User: A methionine on one helix of my target, an Asp23/Gls24 family envelope stress response protein from Chloroflexota, meets a cluster of hydrophobic side chains from a 94-residue minibinder.

Target: MGVVQGKVTIAPLVLTTIVKQTTLDQRGVRRLAPIPPRMRSLRAGATIEDGIAIMVGEQGVQVEVHVVADNDSNMLKLGSTLQAEITRALEEMVGMPVVTVDVYIDDVAMPGADSANAS

Starting binder: EELSEEEIEEEFENLYSLVQRFKRRVRRKRKKSPRGFKRILRLFLKVIFEYLSKFVSGEDVEKFPVEPNETLEELFERFDEMFEYIEEELEEFQ

A model of the two together, with the target as the first chain:
């Protein structure tokens, strides 16, 4: 499978950067959350950067992204929006099929908790 | 630690391949959905800028920031400038 595998050798760091910028561009995302240490050890072969884990396989790219959401976000809509936009970005920018996008909303930023404007 | 010259050259080669592939898609898709295309082009430029900033000095990358108000024509001009920059850097390694 090394002959025309993907026709492109894409550095894994490019893929994580695409996911990072796409995720941070969405309304309702406050920041990336770190992948828990326990989950990192289970990701043999994955490229991990910040809150993003990417595996490239024969069928395409598998993505895991961890975020902290804004308090006012609809969590189900945010998750499905991130899945759709990350898929779109990877397919359009690098032409790679996307097998899965798993979105983990690990925390919610409360308006008074993270702000100097806390009442 | 610090990237070697060989590692930096490899990163520019990866970047060149990515930009060339995107350039071909851009030409094919521009006519189908102008608004959706502008969004993806803007995002692509942000991605390349962040990627460059990881191994290129801040002076070289500060001239590429993407602004919120740019028109599609302005985004294409930035894309062309970025591609030329990458080509020139690669030629210096040859």
């Amino acid at each position: 499978m090394g002959v025309v595998q993907g026709k492109v050798t894409i550095a894994p760091l490019v893929l994580t950067t695409i996911v990072k910028q796409t995720t941070l561009d969405q309304r309702g995302v406050r920041r990336l959350a770190p992948i828990p240490p326990r989950m990192r050890s289970l990701r043999a072969g994955a490229t991990i950067e910040d809150g993003i884990a990417i595996m490239v396989g024969e069928q395409g790219v598998q993505v895991e992204v961890h975020v902290v959401a804004d308090n006012d976000s609809n969590m189900l809509k945010l998750g499905s929006t991130l899945q759709a936009e990350i898929t779109r970005a990877l397919e359009e920018m690098v032409g790679m099929p996307v097998v899965t996008v798993d979105v983990y909303i690990d925390d919610v930023a409360m308006p008074g908790a993270d702000s100097a404007n806390a009442s | 630690e610090e990237l070697s010259e060989e590692e930096i050259e490899e990163e520019f080669e990866n970047l060149y391949s990515l930009v060339q592939r995107f350039k071909r898609r851009v030409r094919r898709k521009r006519k189908k959905s102008p608004r959706g295309f502008k969004r993806i082009l803007r995002l692509f430029l942000k991605v390349i800028f962040e990627y460059l900033s990881k191994f290129v000095s801040g002076e070289d990358v500060e001239k590429f920031p993407v602004e919120p108000n740019e028109t599609l024509e302005e985004l294409f001009e930035r894309f062309d400038e970025m591609f030329e920059y990458i080509e020139e850097e690669l030629e210096e390694f040859q």

How is the interface arranged around it?

Advisor: That is target M93, surrounded by F22 from binder helix 1 and I40, L43, F44 and V47 from helix 2. Target L13, V14, I18 and V94 extend the nonpolar surface, while K20, Q21, D25 and E92 offer polar partners. All structures and binding outcomes here are a model's predictions, not measurements. Each mutant is built on and compared with the incumbent, the best design so far.

User: What does F22->L + L43->F + V47->M do?

Advisor: All three original residues touch target M93, with L43 also reaching target Q21 and T22, and V47 target T17, I18 and Q21. Predicted binding is much weaker. The model cannot place the mutant reliably. Larger side chains on helix 2 may crowd the target, but no replacement can be singled out.

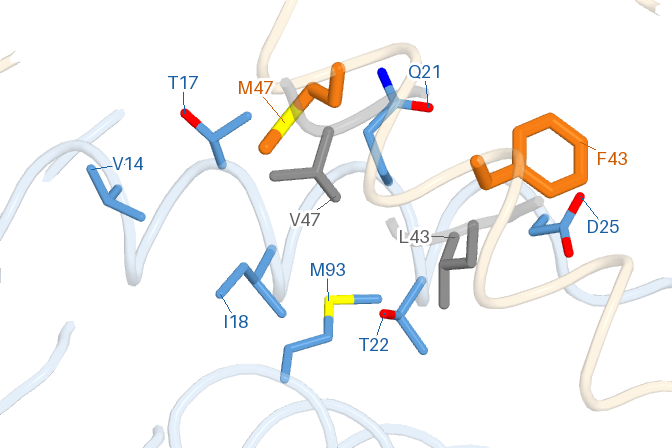
V47->M and L43->F overlaid on the incumbent's pose, with old side chains gray, new ones orange, and target residues, including I18, Q21 and M93, blue. In every panel, a dashed line is a polar contact in that particular model; the discussion ignores those that don't recur across predictions.

User: And E50->D + G58->Q + P65->K?

Advisor: On helix 2, E50 lies against target T17, forms a salt bridge with K20 and hydrogen-bonds to Q21. Binder G58, in helix 3, and P65, in a loop, have no lasting target contact. The result is a large predicted gain, and this becomes the incumbent. D50 keeps both polar bonds and rests against target T17 and Q21. The shorter acid may fit more snugly, though the other replacements could contribute.

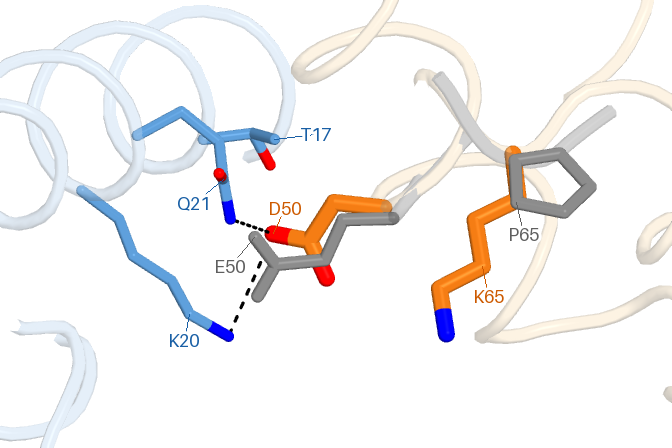
E50->D and P65->K, with target T17, K20 and Q21.

User: What about N14->Q + L15->F?

Advisor: Both sit on helix 1, where N14 touches target A11 and L15 has no regular partner. The pair is expected to hurt. Q14 reaches target I10 as well as A11, F15 meets target V14, and binder E11 meets target L13. These added contacts do not explain the loss.

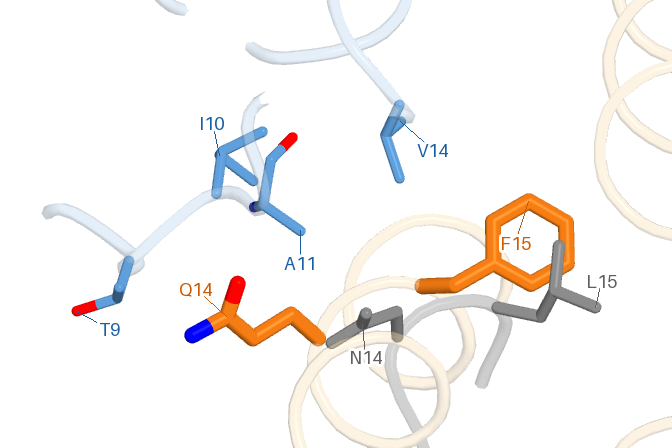
N14->Q and L15->F, with target T9, I10, A11 and V14.

User: How does N14->Q + F44->W fare?

Advisor: N14 contacts target A11, and F44 target M93. Predicted binding is sharply reduced. Q14 hydrogen-bonds to the target backbone at T9 and A11, and W44 stays on M93. However, binder V47 leaves target Q21 and M93, and binder D50 loses its hydrogen bond to Q21. The bulky indole may disturb how helix 2 sits.

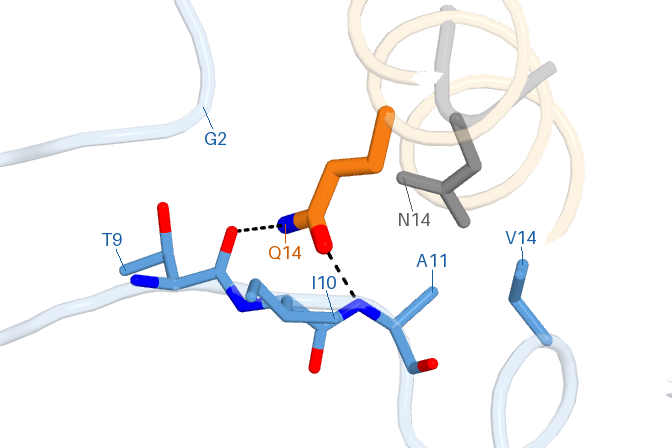
N14->Q, with target T9, I10, A11 and V14.

User: What happens with I40->R + F44->M?

Advisor: Both original residues lean on target M93, and I40 also on target E92. By the model, this mutant is less likely to bind. R40 forms a salt bridge with target E92 but approaches the positive target R88, while M44 still touches M93. The binder shifts, and its K29 and R39 lose their bridges to target E92 and E85, respectively. The new charge may disrupt more than it adds.

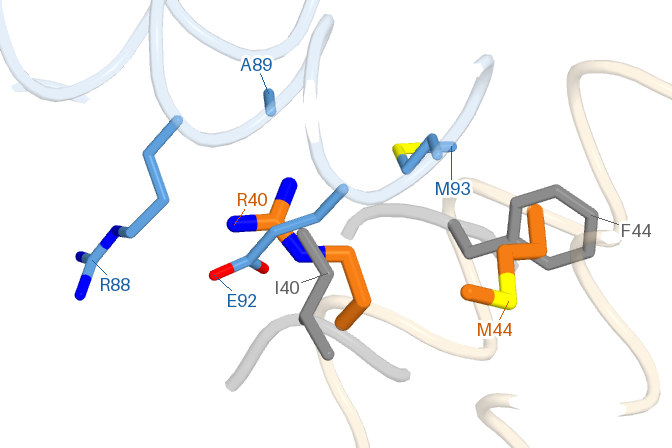
I40->R and F44->M, with target R88, A89, E92 and M93.

User: And N14->Q + F79->L + F93->M?

Advisor: N14 rests on target A11, while binder F79 and F93, in helix 4, do not consistently touch the target. This gives a predicted loss. Q14 keeps the A11 contact and the others gain none, so the interface offers no explanation. Perhaps the phenylalanines support the binder's own fold.

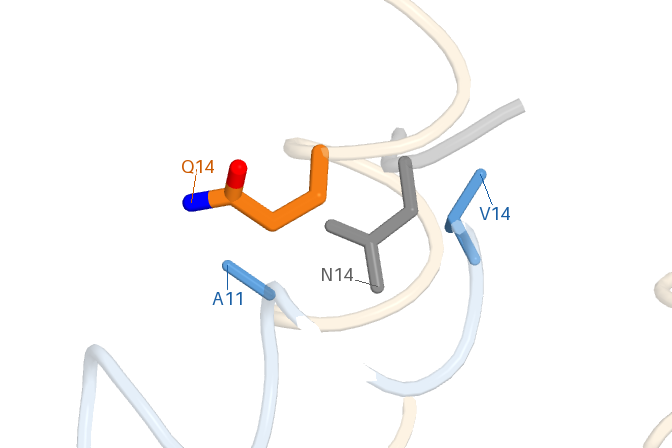
N14->Q, with target A11 and V14.

User: What of N14->Q + L15->F + F44->W?

Advisor: In the incumbent, N14 meets target A11, F44 meets target M93, and L15 lacks a stable contact. Predicted binding is weaker. Q14 hydrogen-bonds to the A11 backbone, F15 reaches target V14, and W44 remains on M93. Binder F22 loses M93, though, and binder R25 and K29 lose their bonds to target E92. The new contacts may not repay what is lost around the methionine.

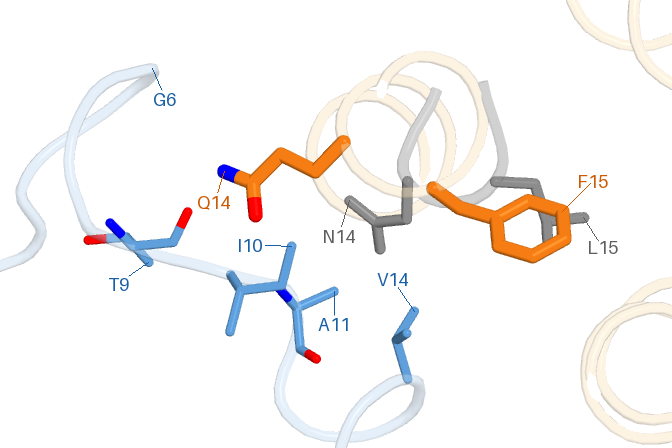
N14->Q and L15->F, with target T9, I10, A11 and V14.

User: How about S17->A + L43->M + D50->N?

Advisor: S17, on helix 1, has no persistent contact here. L43 touches target Q21, T22 and M93, and D50 engages target T17, K20 and Q21. The predicted loss is large. M43 lies against target D25 and M93, binder F22 loses M93, and N50 retains only the hydrogen bond to Q21. Asparagine resembles aspartate without the charge, so the missing K20 salt bridge is a plausible contributor.

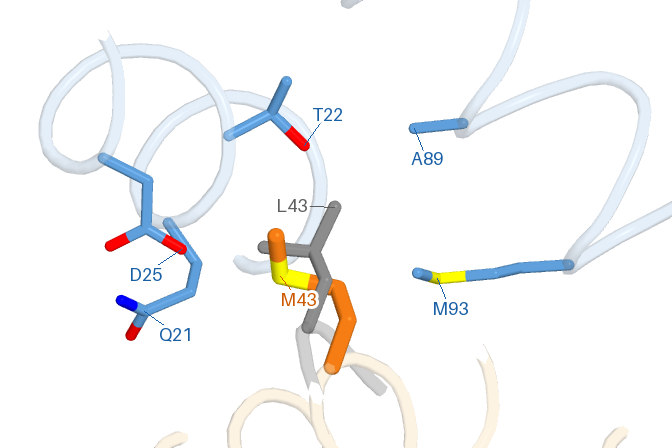
L43->M, with target Q21, T22, D25, A89 and M93.

User: What does Q20->N + F22->Y do?

Advisor: On helix 1, Q20 has no regular target partner and F22 touches target M93. Predicted binding is improved, making this the new incumbent. Y22 contacts both target E92 and M93, while N20 still has no partner. Binder K29 loses its E92 bridge, and binder V47 its M93 contact. Tyrosine may suit this boundary, offering a ring to the methionine and a polar tip near the acid, although its effect is not isolated.

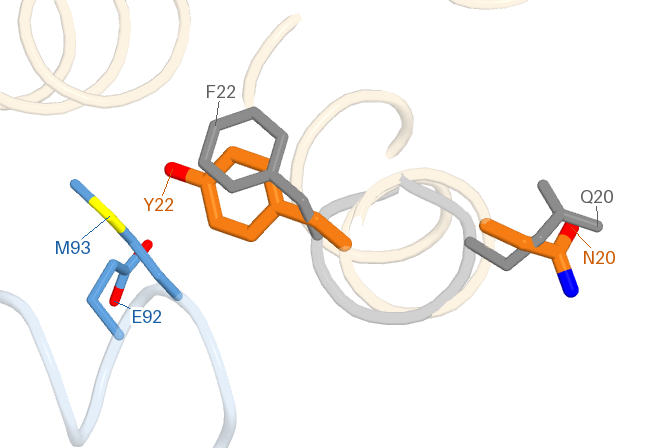
F22->Y and Q20->N, with target E92 and M93.

User: And E9->I + L15->F + F44->W?

Advisor: E9 and L15, on helix 1, make no sustained target contact, whereas F44 sits against target M93. The model finds this mutant far less likely to bind. No dependable arrangement emerges, so crowding by tryptophan is only a guess.

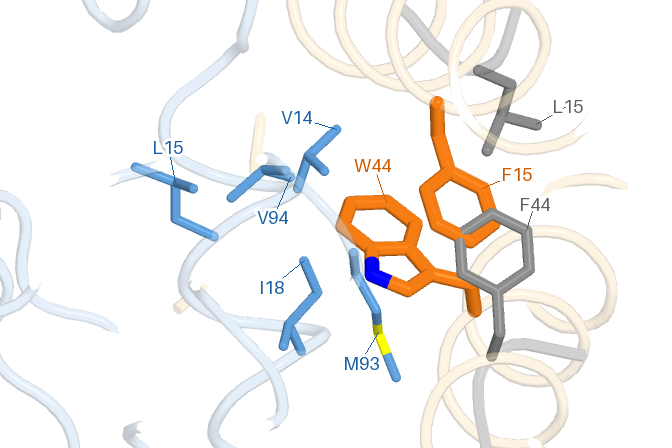
F44->W and L15->F overlaid on the incumbent's pose, with target V14, L15, I18, M93 and V94.

User: What about E11->V + F44->W?

Advisor: E11, on helix 1, has no consistent partner, and F44 again starts on target M93. Predicted binding is greatly reduced. V11 just grazes target V14, and W44 keeps M93. Despite some new contacts elsewhere, binder Y22 loses M93, R25 no longer rests against target E92, and L43 leaves target D25. The larger ring may displace its neighbours.

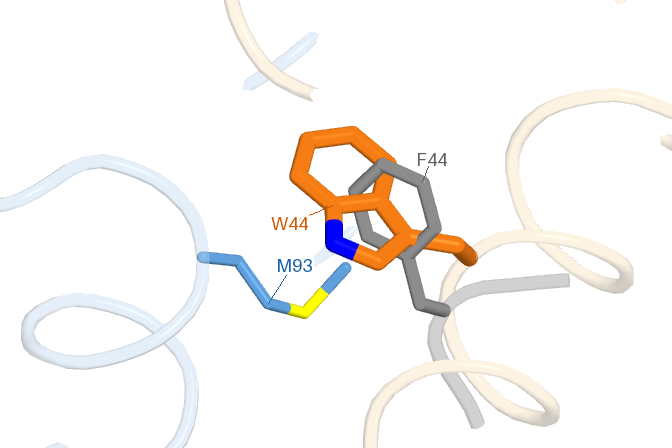
F44->W, with target M93.

User: How does F37->Y + L43->F + V47->H fare?

Advisor: Along helix 2, F37 brushes target E92, L43 touches target Q21, T22, D25 and M93, and V47 touches target T17, I18 and Q21. These replacements are expected to hurt badly. The model settles on no convincing complex, possibly because rings fit poorly where leucine and valine meet the target helix.

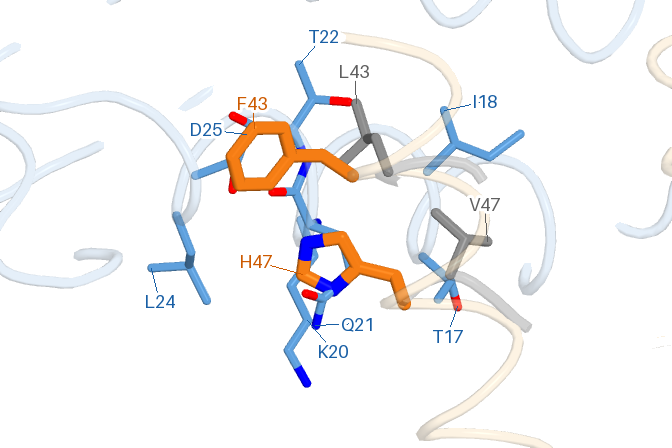
L43->F and V47->H overlaid on the incumbent's pose, with target T17, I18, Q21, T22 and D25.

User: What happens with E11->V + L41->A?

Advisor: Neither E11 nor L41, on helix 2, holds a contact with the target. Predicted binding is much weaker. The mutant's placement is uncertain, and contacts do not explain why. Trimming the leucine might loosen the binder's core, and valine is a poorer helix former than glutamate.

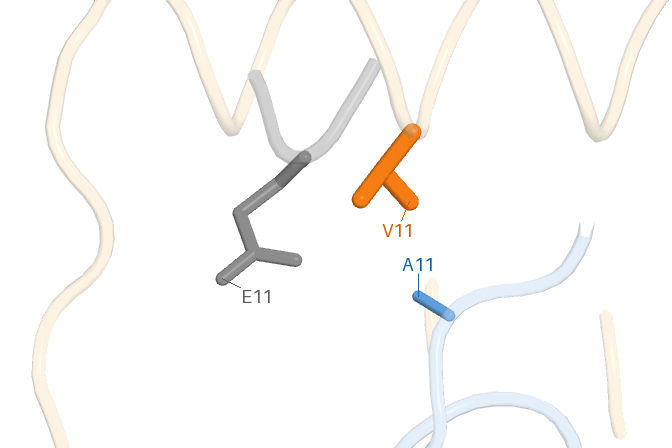
E11->V overlaid on the incumbent's pose, with target A11.

User: And R25->H + D50->Y + Y51->L?

Advisor: R25, on helix 1, forms a salt bridge with target E92 and hydrogen-bonds to its backbone. D50 bonds to target K20 and Q21, and neighbouring Y51 covers target L13, V14 and T17. A large predicted loss follows, with no trustworthy docked structure. Removing charged partners for both E92 and K20, along with a broad aromatic surface, probably costs too much.

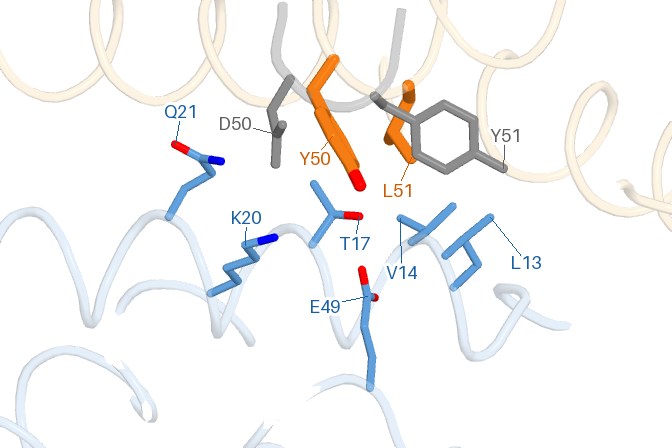
D50->Y and Y51->L, with target L13, V14, T17, K20 and Q21.

User: What does N14->Q + L15->F do on the current incumbent?

Advisor: N14 still touches target A11, and L15 still lacks a partner. Predicted binding is reduced here too. Q14 hydrogen-bonds to the A11 backbone and F15 meets target V14, but binder Y51 leaves target T17 and binder R25 no longer rests against target E92. Extra bulk on helix 1 may unsettle contacts elsewhere.

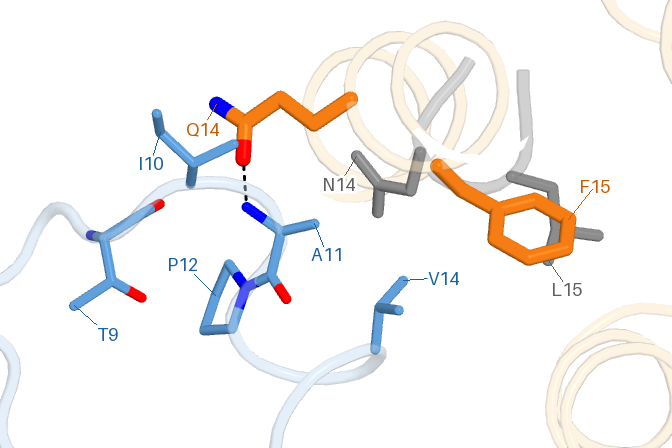
N14->Q and L15->F, with target T9, I10, A11, P12 and V14.

User: How about L18->R + F44->N + V47->A?

Advisor: L18, on helix 1, touches target V14, F44 touches target M93, and V47 meets target T17, I18 and Q21. This mutant is far less likely to bind, by the model, which finds no reliable way to dock it. A charge, a polar amide and a smaller side chain probably match this largely nonpolar surface poorly.

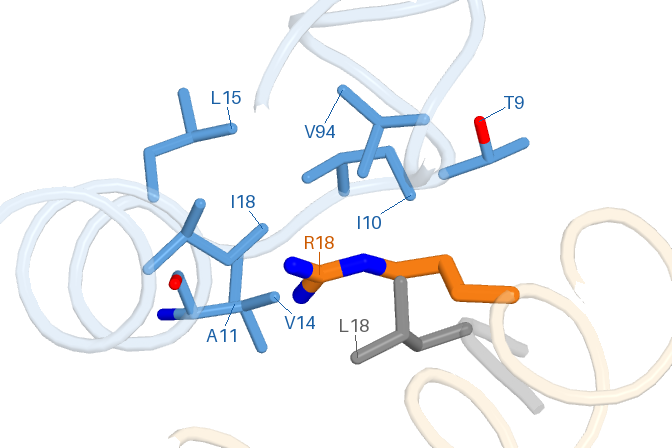
L18->R overlaid on the incumbent's pose, with target I10, A11, V14, I18 and V94.

User: Which design comes out best, and what does this target want?

Advisor: The best carries Q20->N + F22->Y + E50->D + G58->Q + P65->K. Its predicted binding is much stronger than the starting binder's, and its interface is modelled with confidence.

Final binder: EELSEEEIEEEFENLYSLVNRYKRRVRRKRKKSPRGFKRILRLFLKVIFDYLSKFVSQEDVEKFKVEPNETLEELFERFDEMFEYIEEELEEFQ

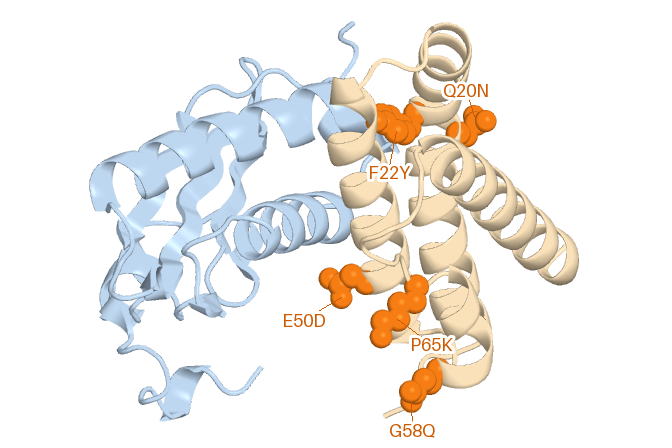
The whole final complex, with the target pale blue, the binder pale orange and side chains that differ from the start as orange spheres.

Because replacements come in groups, the preference at each position is an inference. The predictions favor enclosing target M93 with binder Y22, I40, L43 and F44: single aromatic rings at 22 and 44, and branched aliphatic side chains at 40 and 43. Beside these, they favor a compact valine at 47 against target I18, and leucine at 18 and tyrosine at 51 over target V14. At the edges they favor complementary charges, with binder R25 facing target E92, binder K46 facing target D25, and a short acid at 50 serving target K20 and Q21.

The combinations to avoid, by these predictions, include those with tryptophan at 44, rings or methionine at 43 and 47, arginine at 18 or 40, or an uncharged residue at 50. Mutants that enlarge positions 14 and 15 add contacts without a predicted gain, and hydrophobic binder residues outside the interface, such as L41, F79 and F93, appear best left in place.